Scientist: The target is NAD(P)H-dependent oxidoreductase subunit E from a Bacillota bacterium, possibly just one domain. Its sequence is: MAILMVSVCAGTSCHLLGNQAIVDVLENMPPSLQKQVKFGYTSCLGDCGEGPCVTIGDKVLKHASPERVLDMIKEELAAKK

The site spans several strands and neighbouring helix and loop residues. The starting antibody Fv is: VH: EVQLVESGGGLVQPGGSLRLSCAASGFTFSSYDMHWVRQAPGKGLEWVGWINPKLGVTDYADSVKGRFTISADTSKNTAYLQMNSLRAEDTAVYYCARFDDPLDYWGQGTLVTVSS VL: DIQMTQSPSSLSASVGDRVTITCRASQDINDRLAWYQQKPGKAPKLLIYSADSLESGVPSRFSGSGSGTDFTLTISSLQPEDFATYYCQQDLRFRDTFGQGTKVEIK

Folding the sequences together gives this model.
């Protein structure tokens, strides 16, 4: 089963822009997603003024929200089929 | 055939620096995350850090954060571990490993000894 | 960080014995657990991934089980070549963590 790599920028600017809600959703992923997603944190990827930033596979999502992160995860997992 | 070959280990004094290389072959290097794992003599495995070679995204164990830097050159199919401000407790065999659900291929390791 | 605790730290067994090694995670890691075998002077070798899936080329006497926080590696009939140290590892989070290892010695 292919594993999708997801990392949340833990930089100060991303935290102030609201990355905690994204972290909360990823920490509480449904069991089916936990089988397919490896999740962690990374230092700032660059200008966090477009934050929160999340990497999903080989792509970067800017202005991330919990809903946008979950949607993109599901899209990327479906595309791996 | 997948191969990972570490190099650059040796003897270094405390406070010194050393750069390790992990040369990869037999697979598409940029498609896989690369990890560094170390093992002090007679001790268990300790994760050091990782890199996504395509994006340059990294993270590190707390014990090395701020002192070690992982990088990759996809044109050379090589990952690097730059170790600065070395301490005696960094003495270990250093392995690189490929992540493909989970760490499926490991190099042979290279020994780093930090001693006066 | 997720802590991985192995038990026992070491064991001695005879050829033909059934050997069981356990690994406990400090929080639920679903099935995201791997087992590695390491012989002296060699790199670790992957045995089991996703808690219970056998890596290609690994003898069928090795098996894994568990989900959540409690996991087991079983060697159904210990062979002389199974003298090694075994490590569990969670791979749900990027900061991969290993158990402290279990040394298996042949009597």
């Amino acid at each position: 089963m292919a594993i999708l790599m997801v990392s949340v920028c833990a930089g100060t600017s991303c935290h102030l822009l609201g990355n905690q809600a994204i972290v909360d959703v990823l920490e509480n992923m449904p069991p089916s997603l936990q089988k397919q997603v490896k999740f962690g944190y990374t230092s700032c990827l660059g200008d966090c003024g477009e934050g929160p930033c999340v990497t999903i596979g080989d792509k970067v999502l800017k202005h991330a929200s919990p809903e946008r992160v979950l949607d993109m995860i599901k899209e990327e997992l479906a595309a791996k089929k | 055939e997948v191969q990972l070959v570490e190099s650059g280990g040796g003897l270094v004094q405390p406070g010194g620096s050393l750069r390790l290389s992990c040369a990869a072959s037999g697979f598409t290097f940029s498609s896989y995350d690369m990890h560094w794992v170390r093992q002090a003599p007679g001790k268990g495995l300790e994760w050091v850090g990782w890199i996504n070679p395509k994006l340059g995204v990294t993270d590190y164990a707390d014990s090395v954060k701020g002192r070690f830097t992982i990088s990759a050159d996809t044109s050379k199919n090589t990952a690097y571990l730059q170790m600065n401000s070395l301490r005696a407790e960094d003495t270990a065999v250093y392995y690189c490993a490929r992540f493909d659900d989970p760490l499926d291929y490991w190099g042979q390791g290279t020994l780093v000894t930090v001693s006066s | 960080d997720i802590q991985m605790t192995q038990s026992p730290s070491s064991l001695s067994a005879s050829v033909g014995d059934r050997v069981t090694i356990t690994c406990r995670a400090s929080q639920d890691i679903n099935d995201r657990l791997a087992w590695y075998q390491q012989k002296p002077g060699k790199a670790p070798k992957l045995l089991i991934y996703s808690a219970d899936s056998l890596e290609s080329g690994v003898p069928s006497r090795f098996s894994g089980s568990g989900s959540g926080t409690d996991f087991t590696l079983t060697i159904s009939s210990l062979q002389p070549e199974d003298f090694a140290t075994y490590y569990c590892q969670q791979d749900l989070r990027f900061r991969d963590t290993f158990g402290q290892g279990t040394k298996v010695e042949i009597k």

Colleague: H: and L: mark the antibody's heavy and light chains, each numbered sequentially, and unprefixed residues are the target's. Every structure and effect here is computed, with nothing measured in a lab.

Scientist: What does aspartate in place of H:Phe99, in CDR-H3, do?

Colleague: It is predicted to impair binding. The ring rests against Ile3, Met5 and Lys38, while the mutant cannot be placed reliably. A short, charged group probably suits this greasy patch poorly.

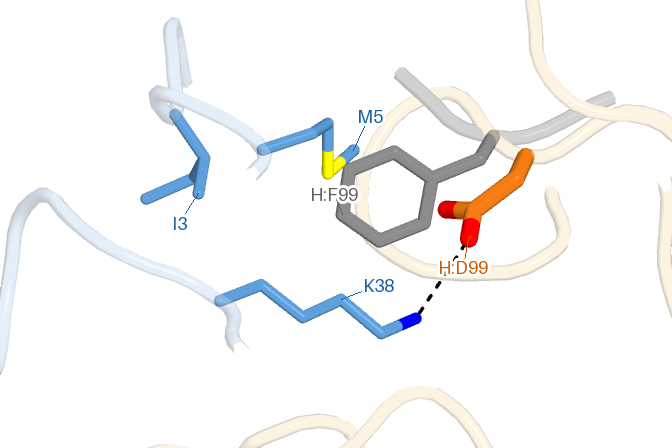
Aspartate (orange) in place of H:Phe99 (gray), with target residues Ile3, Met5 and Lys38 (blue). Each close-up shows one of several predicted models, with close polar atoms joined by dashes; the description keeps to bonds found in a majority of the models.

Scientist: And isoleucine in place of H:Leu55, in CDR-H2?

Colleague: Predicted affinity holds about level. Leucine touches Thr55, Asp58 and Val60. Isoleucine loses Val60, apparently at little cost, and the starting design remains the running best.

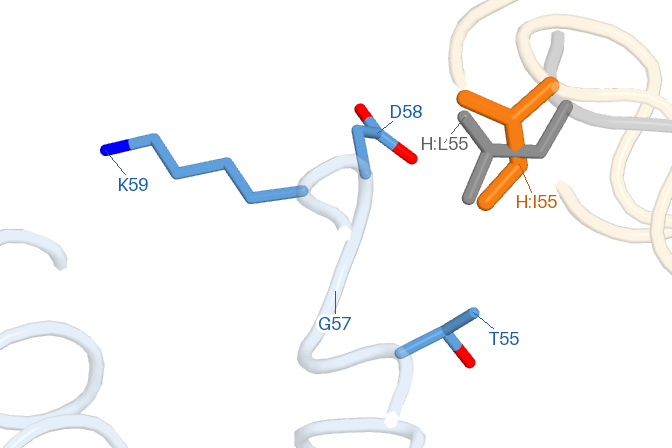
Isoleucine in place of H:Leu55, with Thr55, Gly57, Asp58 and Lys59.

Scientist: What about lysine in place of L:Arg93, in CDR-L3?

Colleague: This mutant comes out ahead in the prediction and becomes the running best. Both residues lie against Phe39, but lysine adds a salt bridge to Glu27. That pairing may outweigh the loss of backbone hydrogen bonds to Lys38 and of L:Asp31's salt bridge to Lys35.

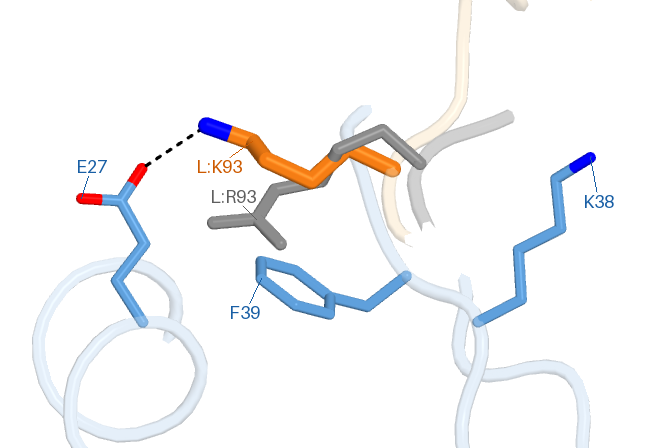
Lysine in place of L:Arg93, with Glu27, Lys38 and Phe39.

Scientist: Next door, how does tyrosine in place of L:Leu92 fare?

Colleague: Predicted affinity falls sharply. Leucine nestles against Gln34 and Phe39, and its backbone hydrogen-bonds to that of Phe39. The mutant has no dependable pose, so crowding by the larger ring is only a guess.

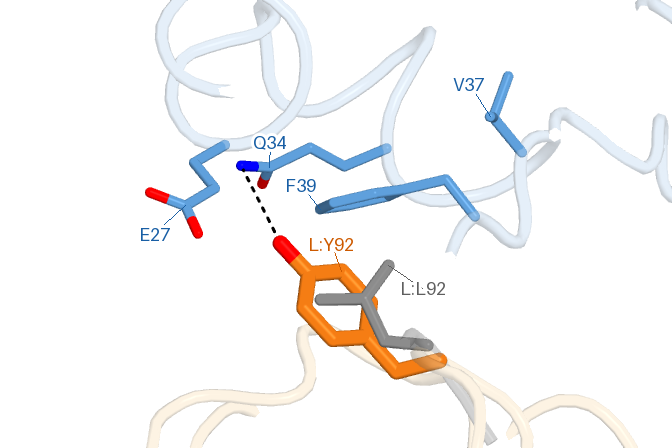
Tyrosine in place of L:Leu92, with Glu27, Gln34, Val37 and Phe39.

Scientist: And phenylalanine in place of L:Arg32, in CDR-L1?

Colleague: It is a far poorer predicted binder. Arginine lies along Ile3 and Lys35 and hydrogen-bonds to the backbone of Gln34 and Val37. Phenylalanine's ring cannot donate such bonds, which may be why the mutant's placement is uncertain.

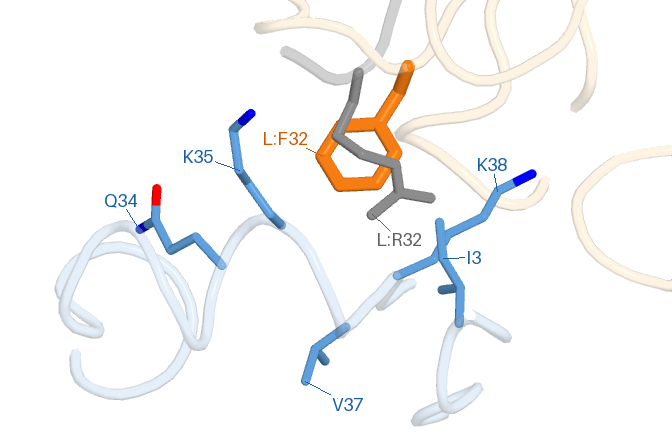
Phenylalanine in place of L:Arg32, with Ile3, Gln34, Lys35 and Val37.

Scientist: What happens with phenylalanine in place of L:Leu92?

Colleague: It comes out behind in the prediction. The ring still meets Gln34 and Phe39, but the backbone bond to Phe39 disappears, as do L:Arg32's bonds to Gln34 and Val37. Extra bulk seems to disturb the surrounding hydrogen bonds.

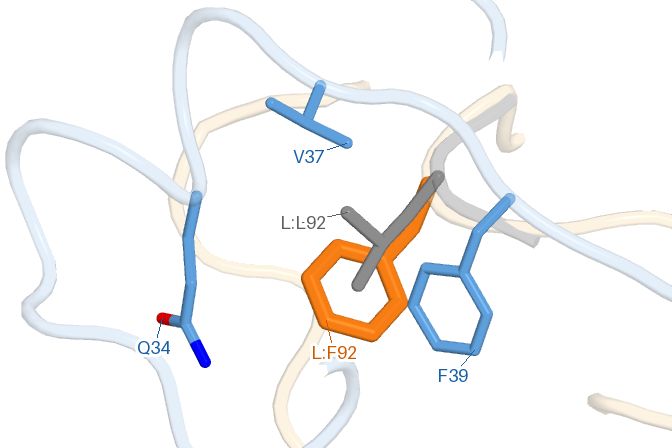
Phenylalanine in place of L:Leu92, with Gln34, Val37 and Phe39.

Scientist: How about leucine in place of H:Gly56, in CDR-H2?

Colleague: Predicted binding is essentially unchanged, so glycine stays. It only grazes Leu45, and leucine finds no lasting partner, so the added hydrophobic surface presumably goes unused.

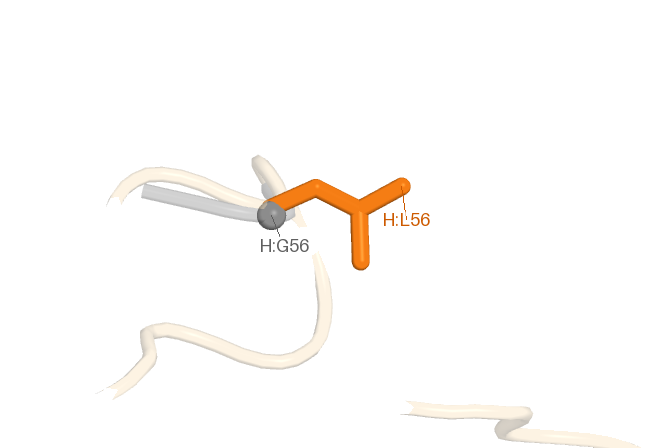
Leucine in place of H:Gly56, with no target residue close enough to show.

Scientist: And lysine in place of H:Asn52, in the same loop?

Colleague: Predicted affinity rises, and the mutation joins the running best. Asparagine scarcely reaches Gly57 and Asp58, whereas the longer, positive lysine forms a salt bridge with Asp58, the likely source of the gain. L:Asp31 also recovers its bridge to Lys35.

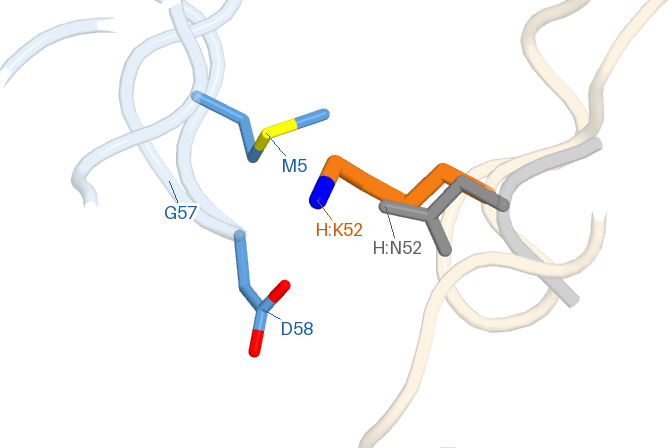
Lysine in place of H:Asn52, with Met5, Gly57 and Asp58.

Scientist: What does isoleucine in place of L:Phe94, in CDR-L3, do?

Colleague: It is predicted to improve binding and is carried forward. Both residues touch Met5, Lys38, Phe39 and Gly40 and pair with the Phe39 backbone, so local contacts don't explain the gain. The smaller side chain may let other loops settle: H:Asp33 now meets Met5, H:Lys52 bonds to the Gly57 backbone, and L:Arg32 leans on Gln34.

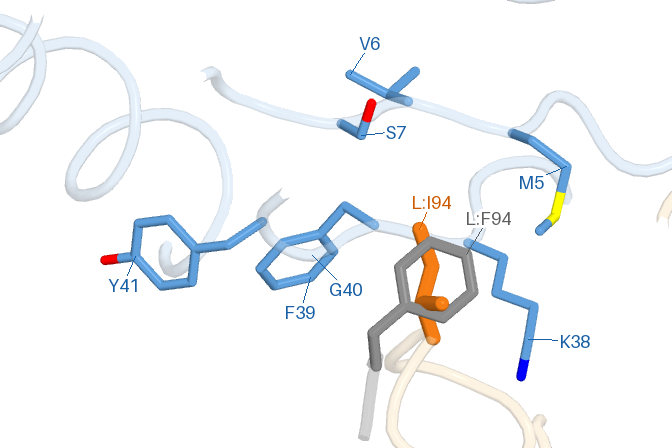
Isoleucine in place of L:Phe94, with Met5, Lys38, Phe39 and Gly40.

Scientist: And tyrosine in place of H:Asp33, in CDR-H1?

Colleague: That mutant comes out far behind in the prediction. Tyrosine keeps the Met5 contact and hydrogen-bonds to the Gly57 backbone, but H:Lys52 loses its own bond there and its salt bridge to Asp58. The ring appears to displace a more valuable neighbour.

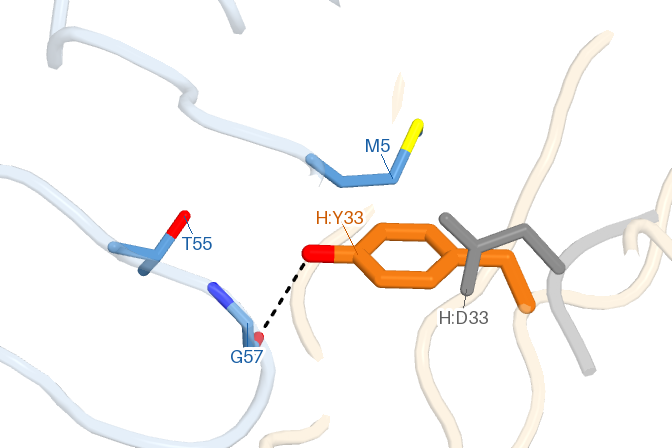
Tyrosine in place of H:Asp33, with Met5, Thr55 and Gly57.

Scientist: How does glutamate in place of H:Asp101, in CDR-H3, compare?

Colleague: It roughly ties in the prediction and is not kept. Aspartate touches Ile3, and the longer glutamate also reaches Met1, hydrogen-bonding to its backbone and that of Ala2. Bonds to a potentially mobile chain end may be worth little.

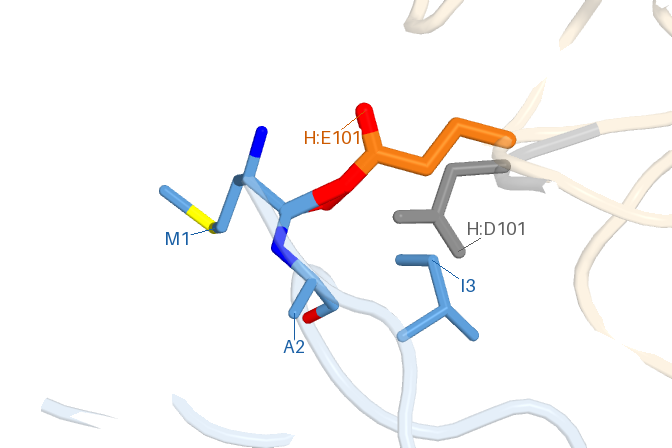
Glutamate in place of H:Asp101, with Met1, Ala2 and Ile3.

Scientist: What about phenylalanine in place of H:Lys52?

Colleague: Predicted affinity falls steeply. Lysine's links to Gly57 and Asp58 vanish, the ring sits against Val25 and Asn28 instead, and L:Asn30 lets go of Gln34. This suggests that lysine's polar contacts help orient the antibody in a way a nonpolar ring cannot.

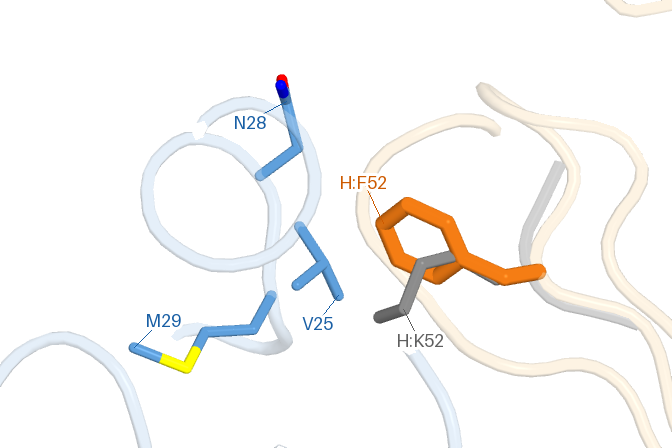
Phenylalanine in place of H:Lys52, with Val25, Asn28 and Met29, and the old binder laid onto the new pose.

Scientist: And tyrosine in place of H:Phe99?

Colleague: It is a comparable predicted binder, so phenylalanine stays. Either ring covers Ile3, Met5 and Lys38. Given the aspartate result, the ring seems to matter, while the hydroxyl adds nothing evident.

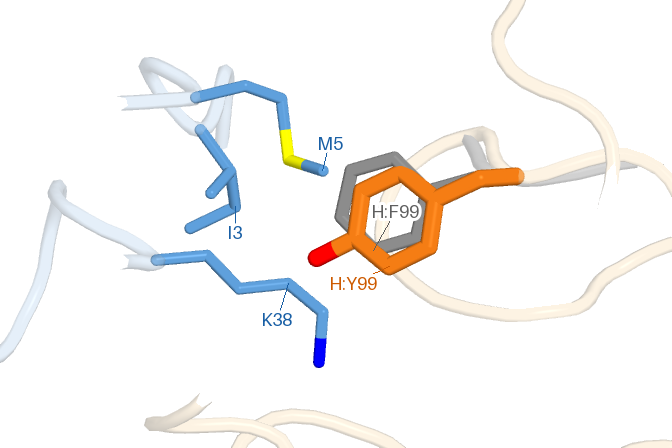
Tyrosine in place of H:Phe99, with Ile3, Met5 and Lys38.

Scientist: What comes of aspartate in place of L:Leu92?

Colleague: It is predicted to impair binding severely. Aspartate merely brushes Lys38 and Phe39, giving up leucine's packing and backbone bond, and H:Lys52 loses hold of Gly57. Since the aromatic rings also fall short, this position probably needs both moderate size and hydrophobicity.

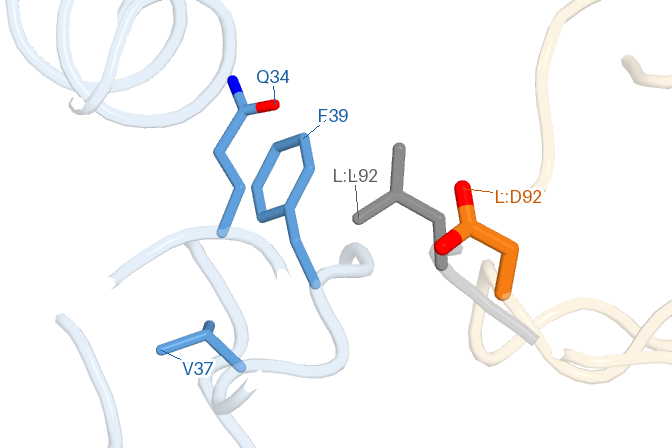
Aspartate in place of L:Leu92, with Gln34, Val37 and Phe39.

Scientist: And tyrosine in place of H:Asp59, in CDR-H2?

Colleague: It is a much poorer predicted binder. Aspartate rests on Tyr41, whereas the new ring meets Glu67 in a shifted pose. H:Asp33 leaves Met5, and the hydrogen bonds from H:Lys52 to Gly57 and H:Thr58 to Ser43 break. Perhaps the original arrangement has no room for the ring.

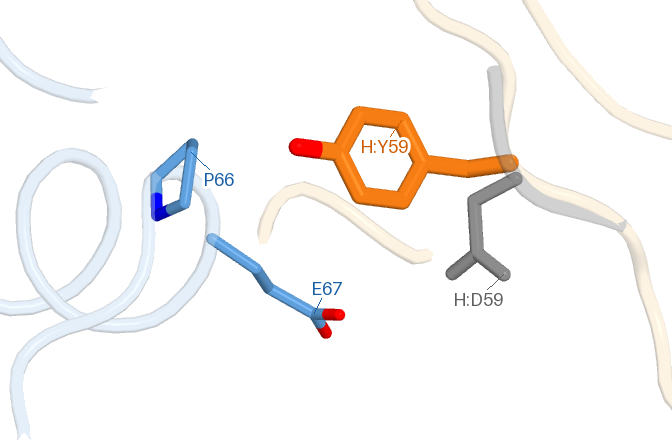
Tyrosine in place of H:Asp59, with Pro66 and Glu67, and the old binder laid onto the new pose.

Scientist: Which design is best overall?

Colleague: The one with lysine in place of L:Arg93, lysine in place of H:Asn52 and isoleucine in place of L:Phe94. It is a far better predicted binder than the start, with a confidently modelled interface. Its sequence is: VH: EVQLVESGGGLVQPGGSLRLSCAASGFTFSSYDMHWVRQAPGKGLEWVGWIKPKLGVTDYADSVKGRFTISADTSKNTAYLQMNSLRAEDTAVYYCARFDDPLDYWGQGTLVTVSS VL: DIQMTQSPSSLSASVGDRVTITCRASQDINDRLAWYQQKPGKAPKLLIYSADSLESGVPSRFSGSGSGTDFTLTISSLQPEDFATYYCQQDLKIRDTFGQGTKVEIK

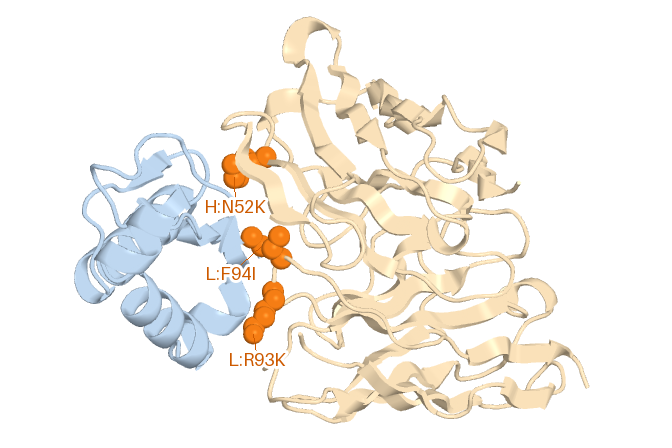
The final complex, with the target pale blue, the binder pale orange and the mutated side chains as orange spheres.

Scientist: So what does this target want from a binder?

Colleague: The predictions favor CDR-L3 pairing with the Phe39 backbone, with medium-sized aliphatic side chains at L:Leu92 and L:Ile94. They favor positive charges within reach of the target's acids, H:Lys52 at Asp58 and L:Lys93 at Glu27. They also favor keeping L:Arg32 as a hydrogen-bond donor to the target backbone, and an aromatic ring such as H:Phe99 over Ile3, Met5 and Lys38.

They argue against aspartate at L:Leu92 or H:Phe99, and against aromatic replacements for L:Leu92, L:Arg32, H:Asp33, H:Lys52 or H:Asp59. Extra reach at H:Gly56 or H:Asp101 brings no clear predicted benefit, and any new contact has to be weighed against those it displaces.